Designing a nanobody against the UPF0235 protein NCS13_1_0901

A protein surface that mixes charged and nonpolar groups poses a problem of matching. Burying a hydrocarbon side chain is generally favorable, but burying a charge or a backbone amide strips away water that the binder must somehow replace. The site considered here, on the UPF0235 protein NCS13_1_0901 from an unclassified Neochlamydia, presents all of these groups across its strands, its loops and a helix.

Target sequence: MFKSNLAPIYLPIKVVLKAKKSEIAGWENDRLRIRLSAIPEKGLANDELLRLLSITLGIPKTSLQIVQGKTARLKIVRIEGLSPQTLHHILLSK

Starting nanobody (VHH) sequence: EVQLLESGGGLVQPGGSLRLSCAASGFTFSSYIMSWVRQAPGKGPEWVSGILRKSGTAYYADSVKGRFTISRDNSKNTLYLQMNSLRAEDTAVYYCARMDSFFSPDSADYRGQGTLVTVSS

Folding the sequences together gives this model.
């Protein structure tokens, strides 16, 4: 059984820091808005982002990688091990 | 009804440049994010680059970052890929792809016929 046939997904994200709670806040234009409660300390916000996405998508955090915008509010997250149909279903239910 | 027509492929030496174009029709071009996806012989499709619809913000796979530039002209319903510093591993059929909310080689709802780029010394 081969699982290497799933192509990675590249998800455009806009991060908003200093939120009261960490949550997915819906689509704005072309990006998924994600609010994070983490302080803007090196690495903490990015770790919270990947943790929130891992929980939301039901996949390991090691299947997620910020591939663009690591130090910016506008990011691309690479997702492995998830079909586009499943991603679409999960995100639209929010 | 929906049509995506790629052009600009060809044979080029390593280090050379090509510009690909994709003429779109049959849908509201400015309402979709767009991508270039390539497929080398014997390999699965690989997402190369994508561009957002409103902001025009562009994203690239690591393998092409710094060498390729995606752009769009919504008034002409046309997507472009400027490819510089071409390498043998860039040899592939390049497809213009329409997508909805995120980029994936498997999530395009429409692809063109493709244009062949061959990079050979």

All structures and effects on binding described here are computed, and none is measured. Residues are numbered sequentially along each chain, not by an antibody scheme. Each step applies a set of mutations to the running best, which at first is the starting nanobody. Mutations are always in the binder, and target residues are identified as such.

1. L52D/S104G changes a CDR2 leucine that lies against target D30 and R31, and a CDR3 serine that rests on target I9. Under these mutations, predicted affinity for the target goes up sharply, and the variant becomes the running best. D52 forms a salt bridge with target R31, although it also sits near the like charge of target D30. G104 only grazes target P8 and Y10. Binder T57 gains a hydrogen bond to target R31, and the backbones of binder A58 and Y60 bond to target Q68, while binder F103 loses its packing on target Y10. The new charge pair probably helps seat CDR2, but its share cannot be separated from that of the glycine.

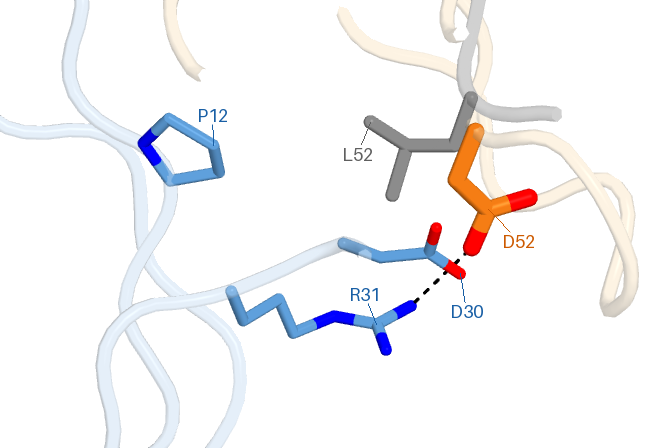
L52D beside target P12, D30 and R31, with the old side chain in gray, the new one in orange and target residues in blue. These views use one predicted model apiece and draw its polar contacts as dashes; the discussion ignores those that don't recur across predictions.

2. D106Y/S107G alters two CDR3 residues, the first packed against target A7 and the second just reaching target I9 and P84. Compared with the running best, the variant is predicted to bind far worse. It cannot be placed reliably on the target, so its contacts are unknown. A bulky ring next to a flexible glycine may change the shape of the loop.

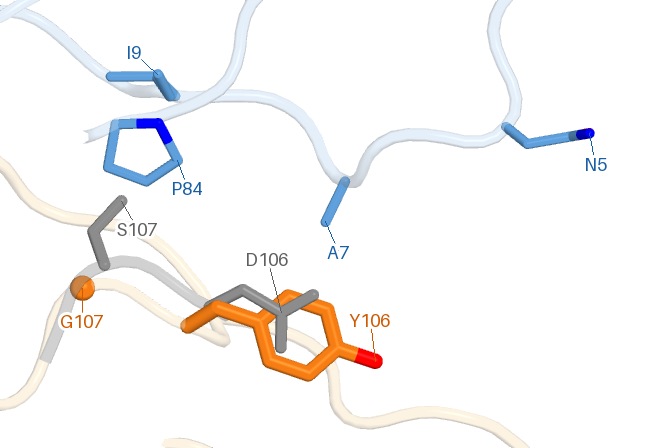
D106Y/S107G with target N5, A7, I9 and P84.

3. R53S/S101K replaces a CDR2 arginine that forms a salt bridge with target D30, and a CDR3 serine that touches target W27. When the pair is introduced into the running best, predicted binding is improved, and both mutations are carried forward. S53 hydrogen-bonds to target D30 through both side chain and backbone. K101 lies along target W27 and L92 and bonds to the backbone of target N29. These gains apparently outweigh the loss of the salt bridge, of the bond from binder T57 to target R31, and of the contact between binder F103 and target I76.

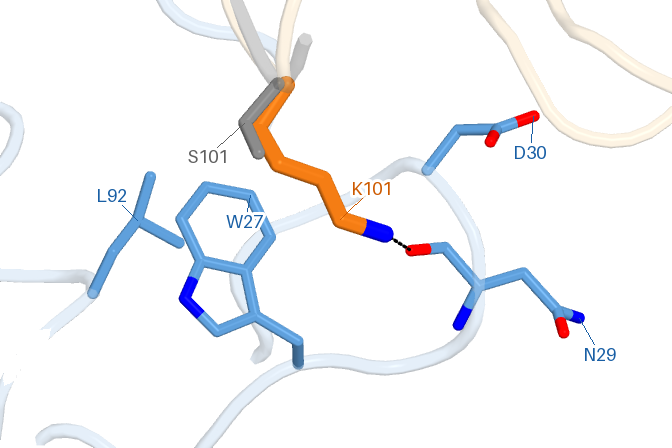
S101K with target W27, N29, D30 and L92.

4. D52R/Y59N/S107W is evaluated next. D52 pairs with target R31, Y59 in CDR2 bonds to that arginine while packing against it and target Q68 and I76, and S107 skims target I9 and P84. The result is predicted to be a much looser binder than the running best, with no dependable bound structure. An arginine facing target R31 would plausibly be repelled, although the lost tyrosine ring and the added tryptophan could also contribute.

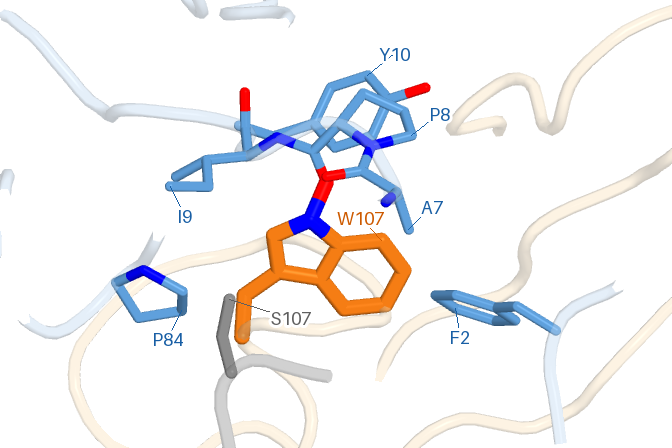
S107W with target F2, A7, P8, I9, Y10 and P84.

5. T57Q/Y59A/P105V changes the same tyrosine, along with a CDR2 threonine in faint contact with target R31 and a CDR3 proline against target A7 and P8. Assuming the binder acquires these mutations, the complex is expected to be less stable. Q57 bonds to target R31 and reaches target L74, but A59 retains only target I76, and V105 scarcely meets target A7. Binder D100 also loses its hydrogen bond to target H88. The glutamine seems unable to repay what the two rings provided.

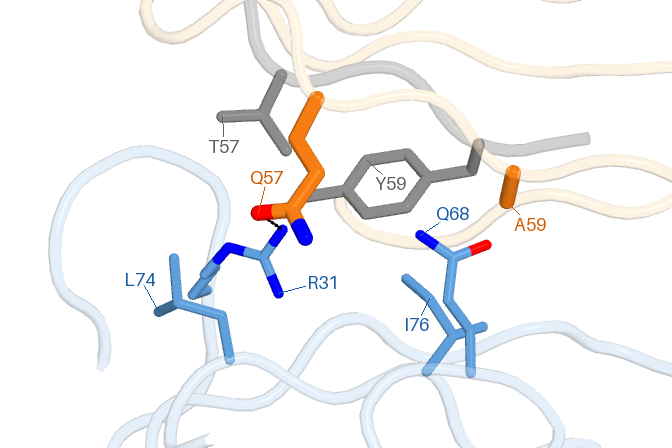
T57Q/Y59A with target R31, Q68, L74 and I76.

6. A58E/F103L concerns two residues that bond through their backbones: A58 in CDR2 to target Q68, and F103 in CDR3 to the backbone of target Y10. The F103 ring also rests on target P12. Under these mutations, predicted affinity goes down steeply. Both backbone bonds survive, and L103 packs against target Y10 instead. Binder F102 trades target P84 for target W27 and L91, and binder D100 loses its bond to target H88. This suggests an unfavorable shift of CDR3, though the contacts do not fully explain so large a loss.

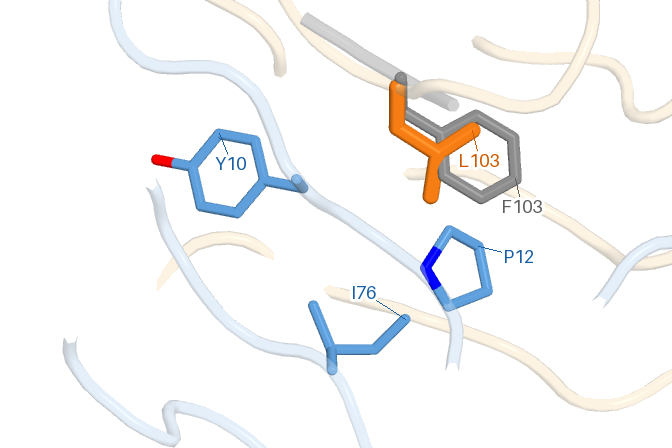
F103L with target Y10, P12 and I76.

7. I33V/D100L/K101G shortens a CDR1 residue touching target D30 and removes two charges from CDR3. D100 bonds to target H88, while K101 contacts target W27, N29 and L92. Set against the running best, the variant is predicted to bind better, and it takes over that role. V33 keeps its contact, L100 packs against target P84 and H88, and G101 touches the target only lightly. Binder F102 now reaches target L92, and binder T57 regains its bond to target R31. A likely reading is that leucine suits the nonpolar face of the helix while glycine leaves room for F102 to settle.

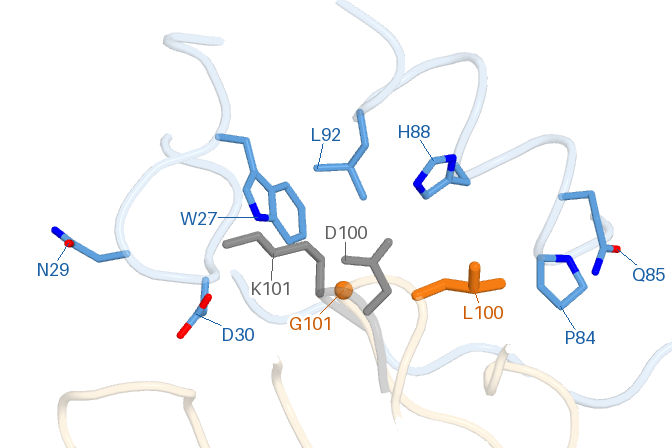
K101G and D100L with target W27, N29, D30, P84, Q85, H88 and L92.

8. G101K/F103I restores lysine where glycine brushes target P12, W27, D30 and L92, and replaces the ring lying on target P12. When these mutations enter the running best, predicted binding is greatly weakened, and no trustworthy arrangement of the complex emerges. Lysine was accommodated in step 3, so the cause may be the β-branched isoleucine, or a poorer fit of lysine beside binder L100.

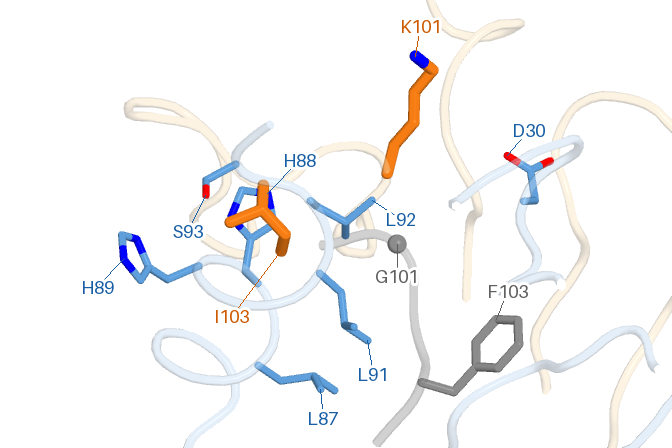
G101K/F103I laid onto the earlier design's pose, with target D30, L87, H88, L91 and L92.

9. D52L/F102Y/G104S reverses step 1, affecting the salt bridge to target R31 and the glycine near target P8 and Y10. It also adds a hydroxyl to F102, which nestles among target I9, L11, P84, L87, H88 and L92. The resulting nanobody is modelled as a far looser binder than the running best, and its position on the target is uncertain. Undoing an earlier gain probably accounts for part of this, and a hydroxyl in a largely nonpolar pocket may add to the cost.

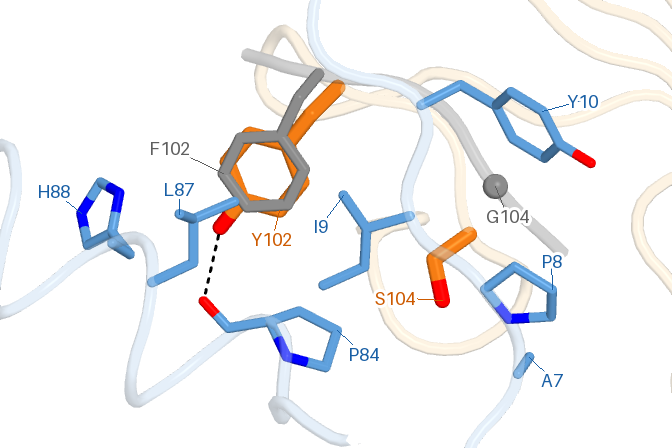
F102Y/G104S with target A7, P8, I9, Y10, P84, L87 and H88.

10. D106T/S107I puts β-branched side chains in place of residues that touch target A7 and P84, respectively. If the binder acquires them, the complex is predicted to be much less stable. No reliable contacts can be assigned. Branching close to the backbone restricts conformation, which this end of CDR3 may tolerate poorly, although loss of the aspartate is also shared with step 2.

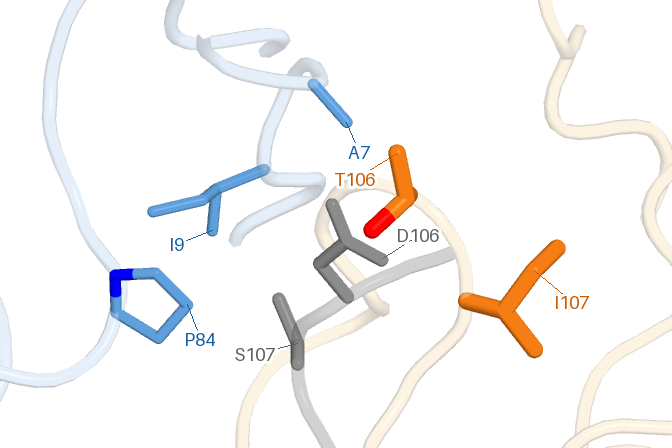
D106T/S107I with target A7, I9 and P84.

11. S55F/S107R enlarges two serines, one in CDR2 at the fringe of target R31 and the other against target P84. Under this pair, computed affinity falls a long way, and the binding geometry is left unresolved. Either large side chain might crowd the edge of the interface, since a light contact does not guarantee spare room.

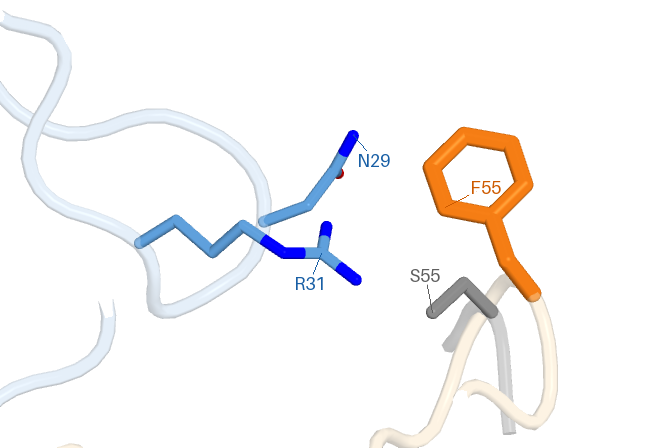
S55F with target N29 and R31.

12. F102Y/F103V changes the adjacent phenylalanines of CDR3, one lodged between the target's strand and helix, the other on target P12 and backbone-bonded to target Y10. Relative to the running best, predicted binding is far worse, and there is no convincing bound model. Tyrosine adds polarity and valine removes packing surface, and either could be responsible.

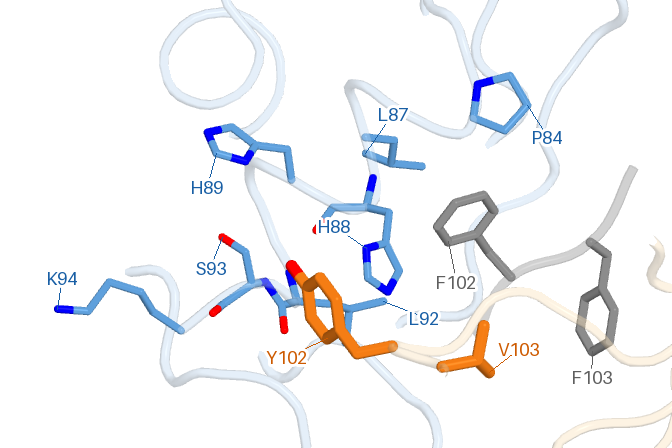
F102Y/F103V laid onto the earlier design's pose, with target P84, L87, H88 and L92.

13. Y59F/F102Y removes a hydroxyl from the ring that bonds to target R31 and covers target I76, and adds one to the ring beside target L11 and L87. When this exchange is made in the running best, predicted binding is severely weakened. The nanobody has no well-defined placement. Both rings remain, so the inference is that one or both hydroxyls matter: the first can bond to an arginine, whereas the second may be buried without a partner.

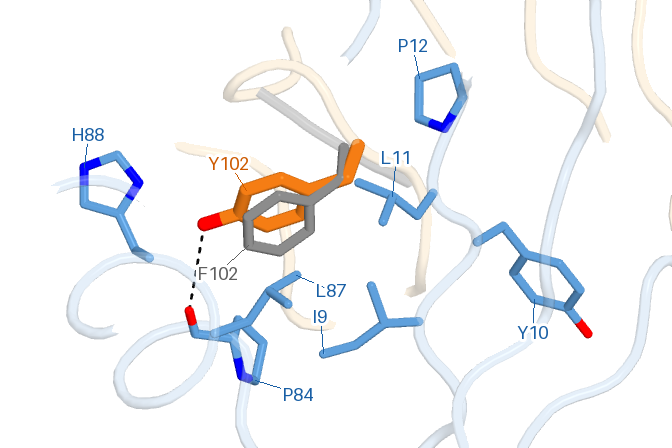
F102Y with target I9, Y10, L11, P12, P84, L87 and H88.

14. D52N/L100T neutralizes the partner of target R31 and puts a smaller, more polar residue in place of the leucine on target P84 and H88. The variant is expected to be a much looser binder than the running best, and its contacts cannot be read with confidence. Asparagine keeps the shape of aspartate but cannot form a salt bridge, and threonine offers less nonpolar surface, so two parts of the interface may weaken together.

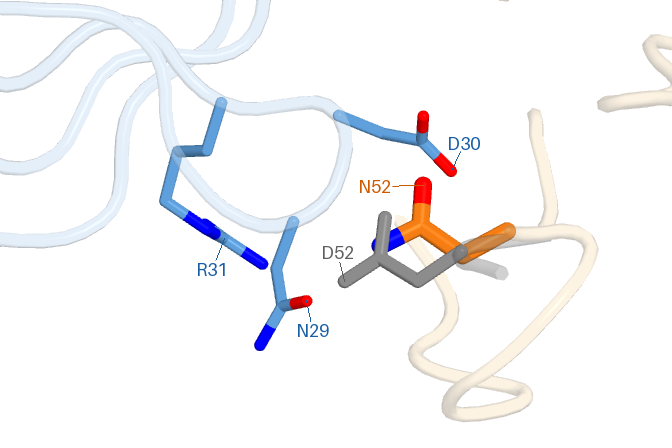
D52N with target N29, D30 and R31.

15. V33A/D52G trims the valine against target D30 and deletes the side chain paired with target R31. Assuming the binder takes on both, the modelled complex will be less stable. A33 and G52 make only glancing contact with target D30, and the salt bridge is gone, which plausibly explains the decline. The loss is milder than in step 14, suggesting that removal of the charge is not the whole explanation there.

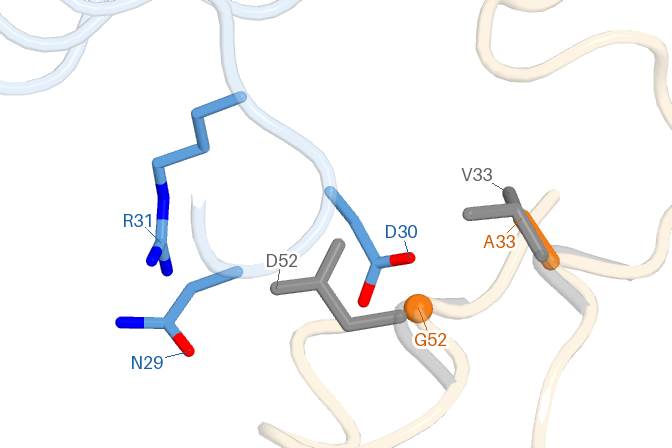
V33A/D52G with target N29, D30 and R31.

16. V33I/L100K lengthens the residue on target D30 and gives a charge to the one on target P84 and H88. Under these mutations, predicted affinity drops sharply. I33 still packs against target D30, but K100 leaves target P84 and hardly reaches target H88. Binder Y59 gains contact with target Q68, while binder T57 and Y60 lose their bonds to target R31 and Q68. Because isoleucine served in earlier running bests, lost packing on the helix is the likelier cause.

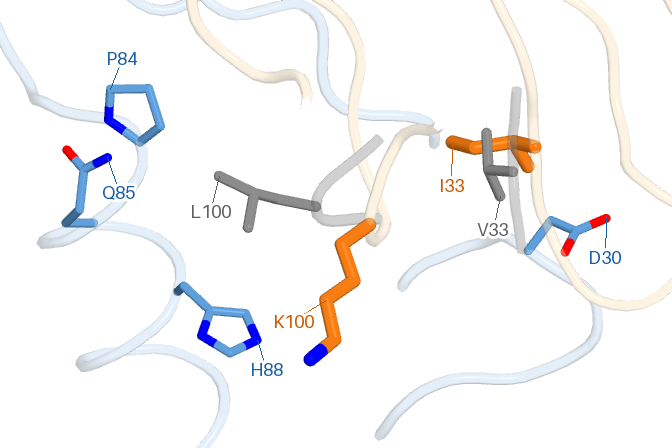
V33I/L100K with target D30, P84, Q85 and H88.

17. T57D/L100K combines the same change at the target helix with replacement of the threonine that bonds to target R31. Judged against the running best, the variant is predicted to be far worse, with no settled binding mode. An acid near an arginine might seem helpful, but it does not rescue a design carrying K100, and it may repel binder D52.

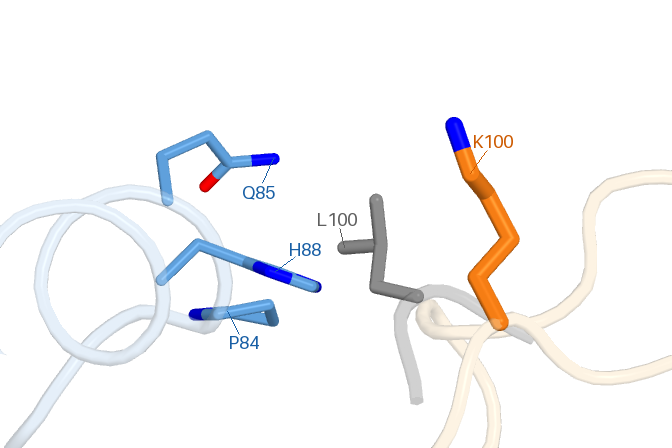
L100K with target P84, Q85 and H88.

18. G101R/S107V enlarges the glycine lying near target P12, W27, D30 and L92, and the serine on target P84. When both are introduced, computed binding is greatly weakened, and the complex cannot be modelled with confidence. Arginine may crowd binder L100 and F102, or valine may strain the loop as proposed for isoleucine in step 10.

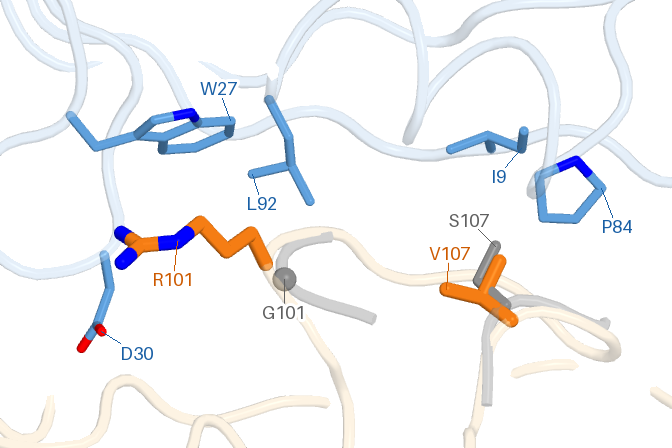
G101R/S107V with target I9, W27, D30, P84 and L92.

19. D52M/G104S replaces the aspartate paired with target R31 and the glycine beside target P8 and Y10. The resulting nanobody is predicted to bind far more loosely than the running best, and its orientation is undetermined. As in step 9, position 52 becomes nonpolar and position 104 regains serine, but here F102 is intact. This supports the importance of D52 and G104 together without distinguishing between them.

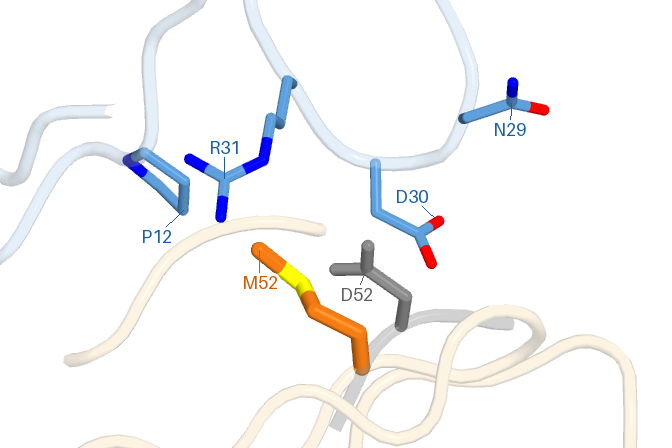
D52M with target P12, N29, D30 and R31.

The best design overall is the one reached in step 7, which differs from the start by I33V/L52D/R53S/D100L/S101G/S104G. It is predicted to bind far better than the starting nanobody, and its interface is modelled with confidence.

Final sequence: EVQLLESGGGLVQPGGSLRLSCAASGFTFSSYVMSWVRQAPGKGPEWVSGIDSKSGTAYYADSVKGRFTISRDNSKNTLYLQMNSLRAEDTAVYYCARMLGFFGPDSADYRGQGTLVTVSS

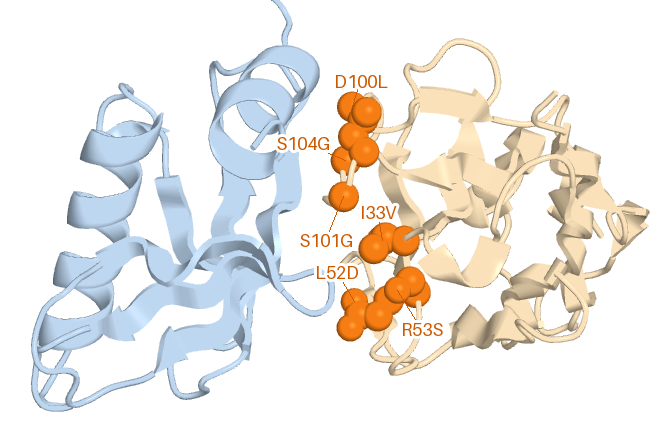
The whole final complex, with the target in pale blue, the binder in pale orange and the side chains that differ from the start as orange spheres.

The predictions favor a binder that meets this target with two kinds of chemistry. Around CDR2, they favor polar partners: aspartate at 52 and the hydroxyls of T57 and Y59 for target R31, serine at 53 for target D30, and a backbone bond from framework Y60 to target Q68. In CDR3, they favor nonpolar packing, with leucine at 100 on the target helix, phenylalanine at 102 between helix and strand, and phenylalanine at 103 on target P12, its backbone paired with target Y10. Glycines at 101 and 104 probably give this loop the room and flexibility to fit. Binder V33 adds packing on target D30, W47 on target Y10, P105 and D106 on target A7, and S107 on target P84.

The predictions disfavor variants that remove or reverse the charge at binder position 52, put lysine or threonine at 100, add a hydroxyl at 102, replace the ring at 103 with an aliphatic side chain, or give up Y59, G104, D106 or S107. Every step changes more than one residue, so these preferences are inferences, best supported where the same pattern recurs in different combinations.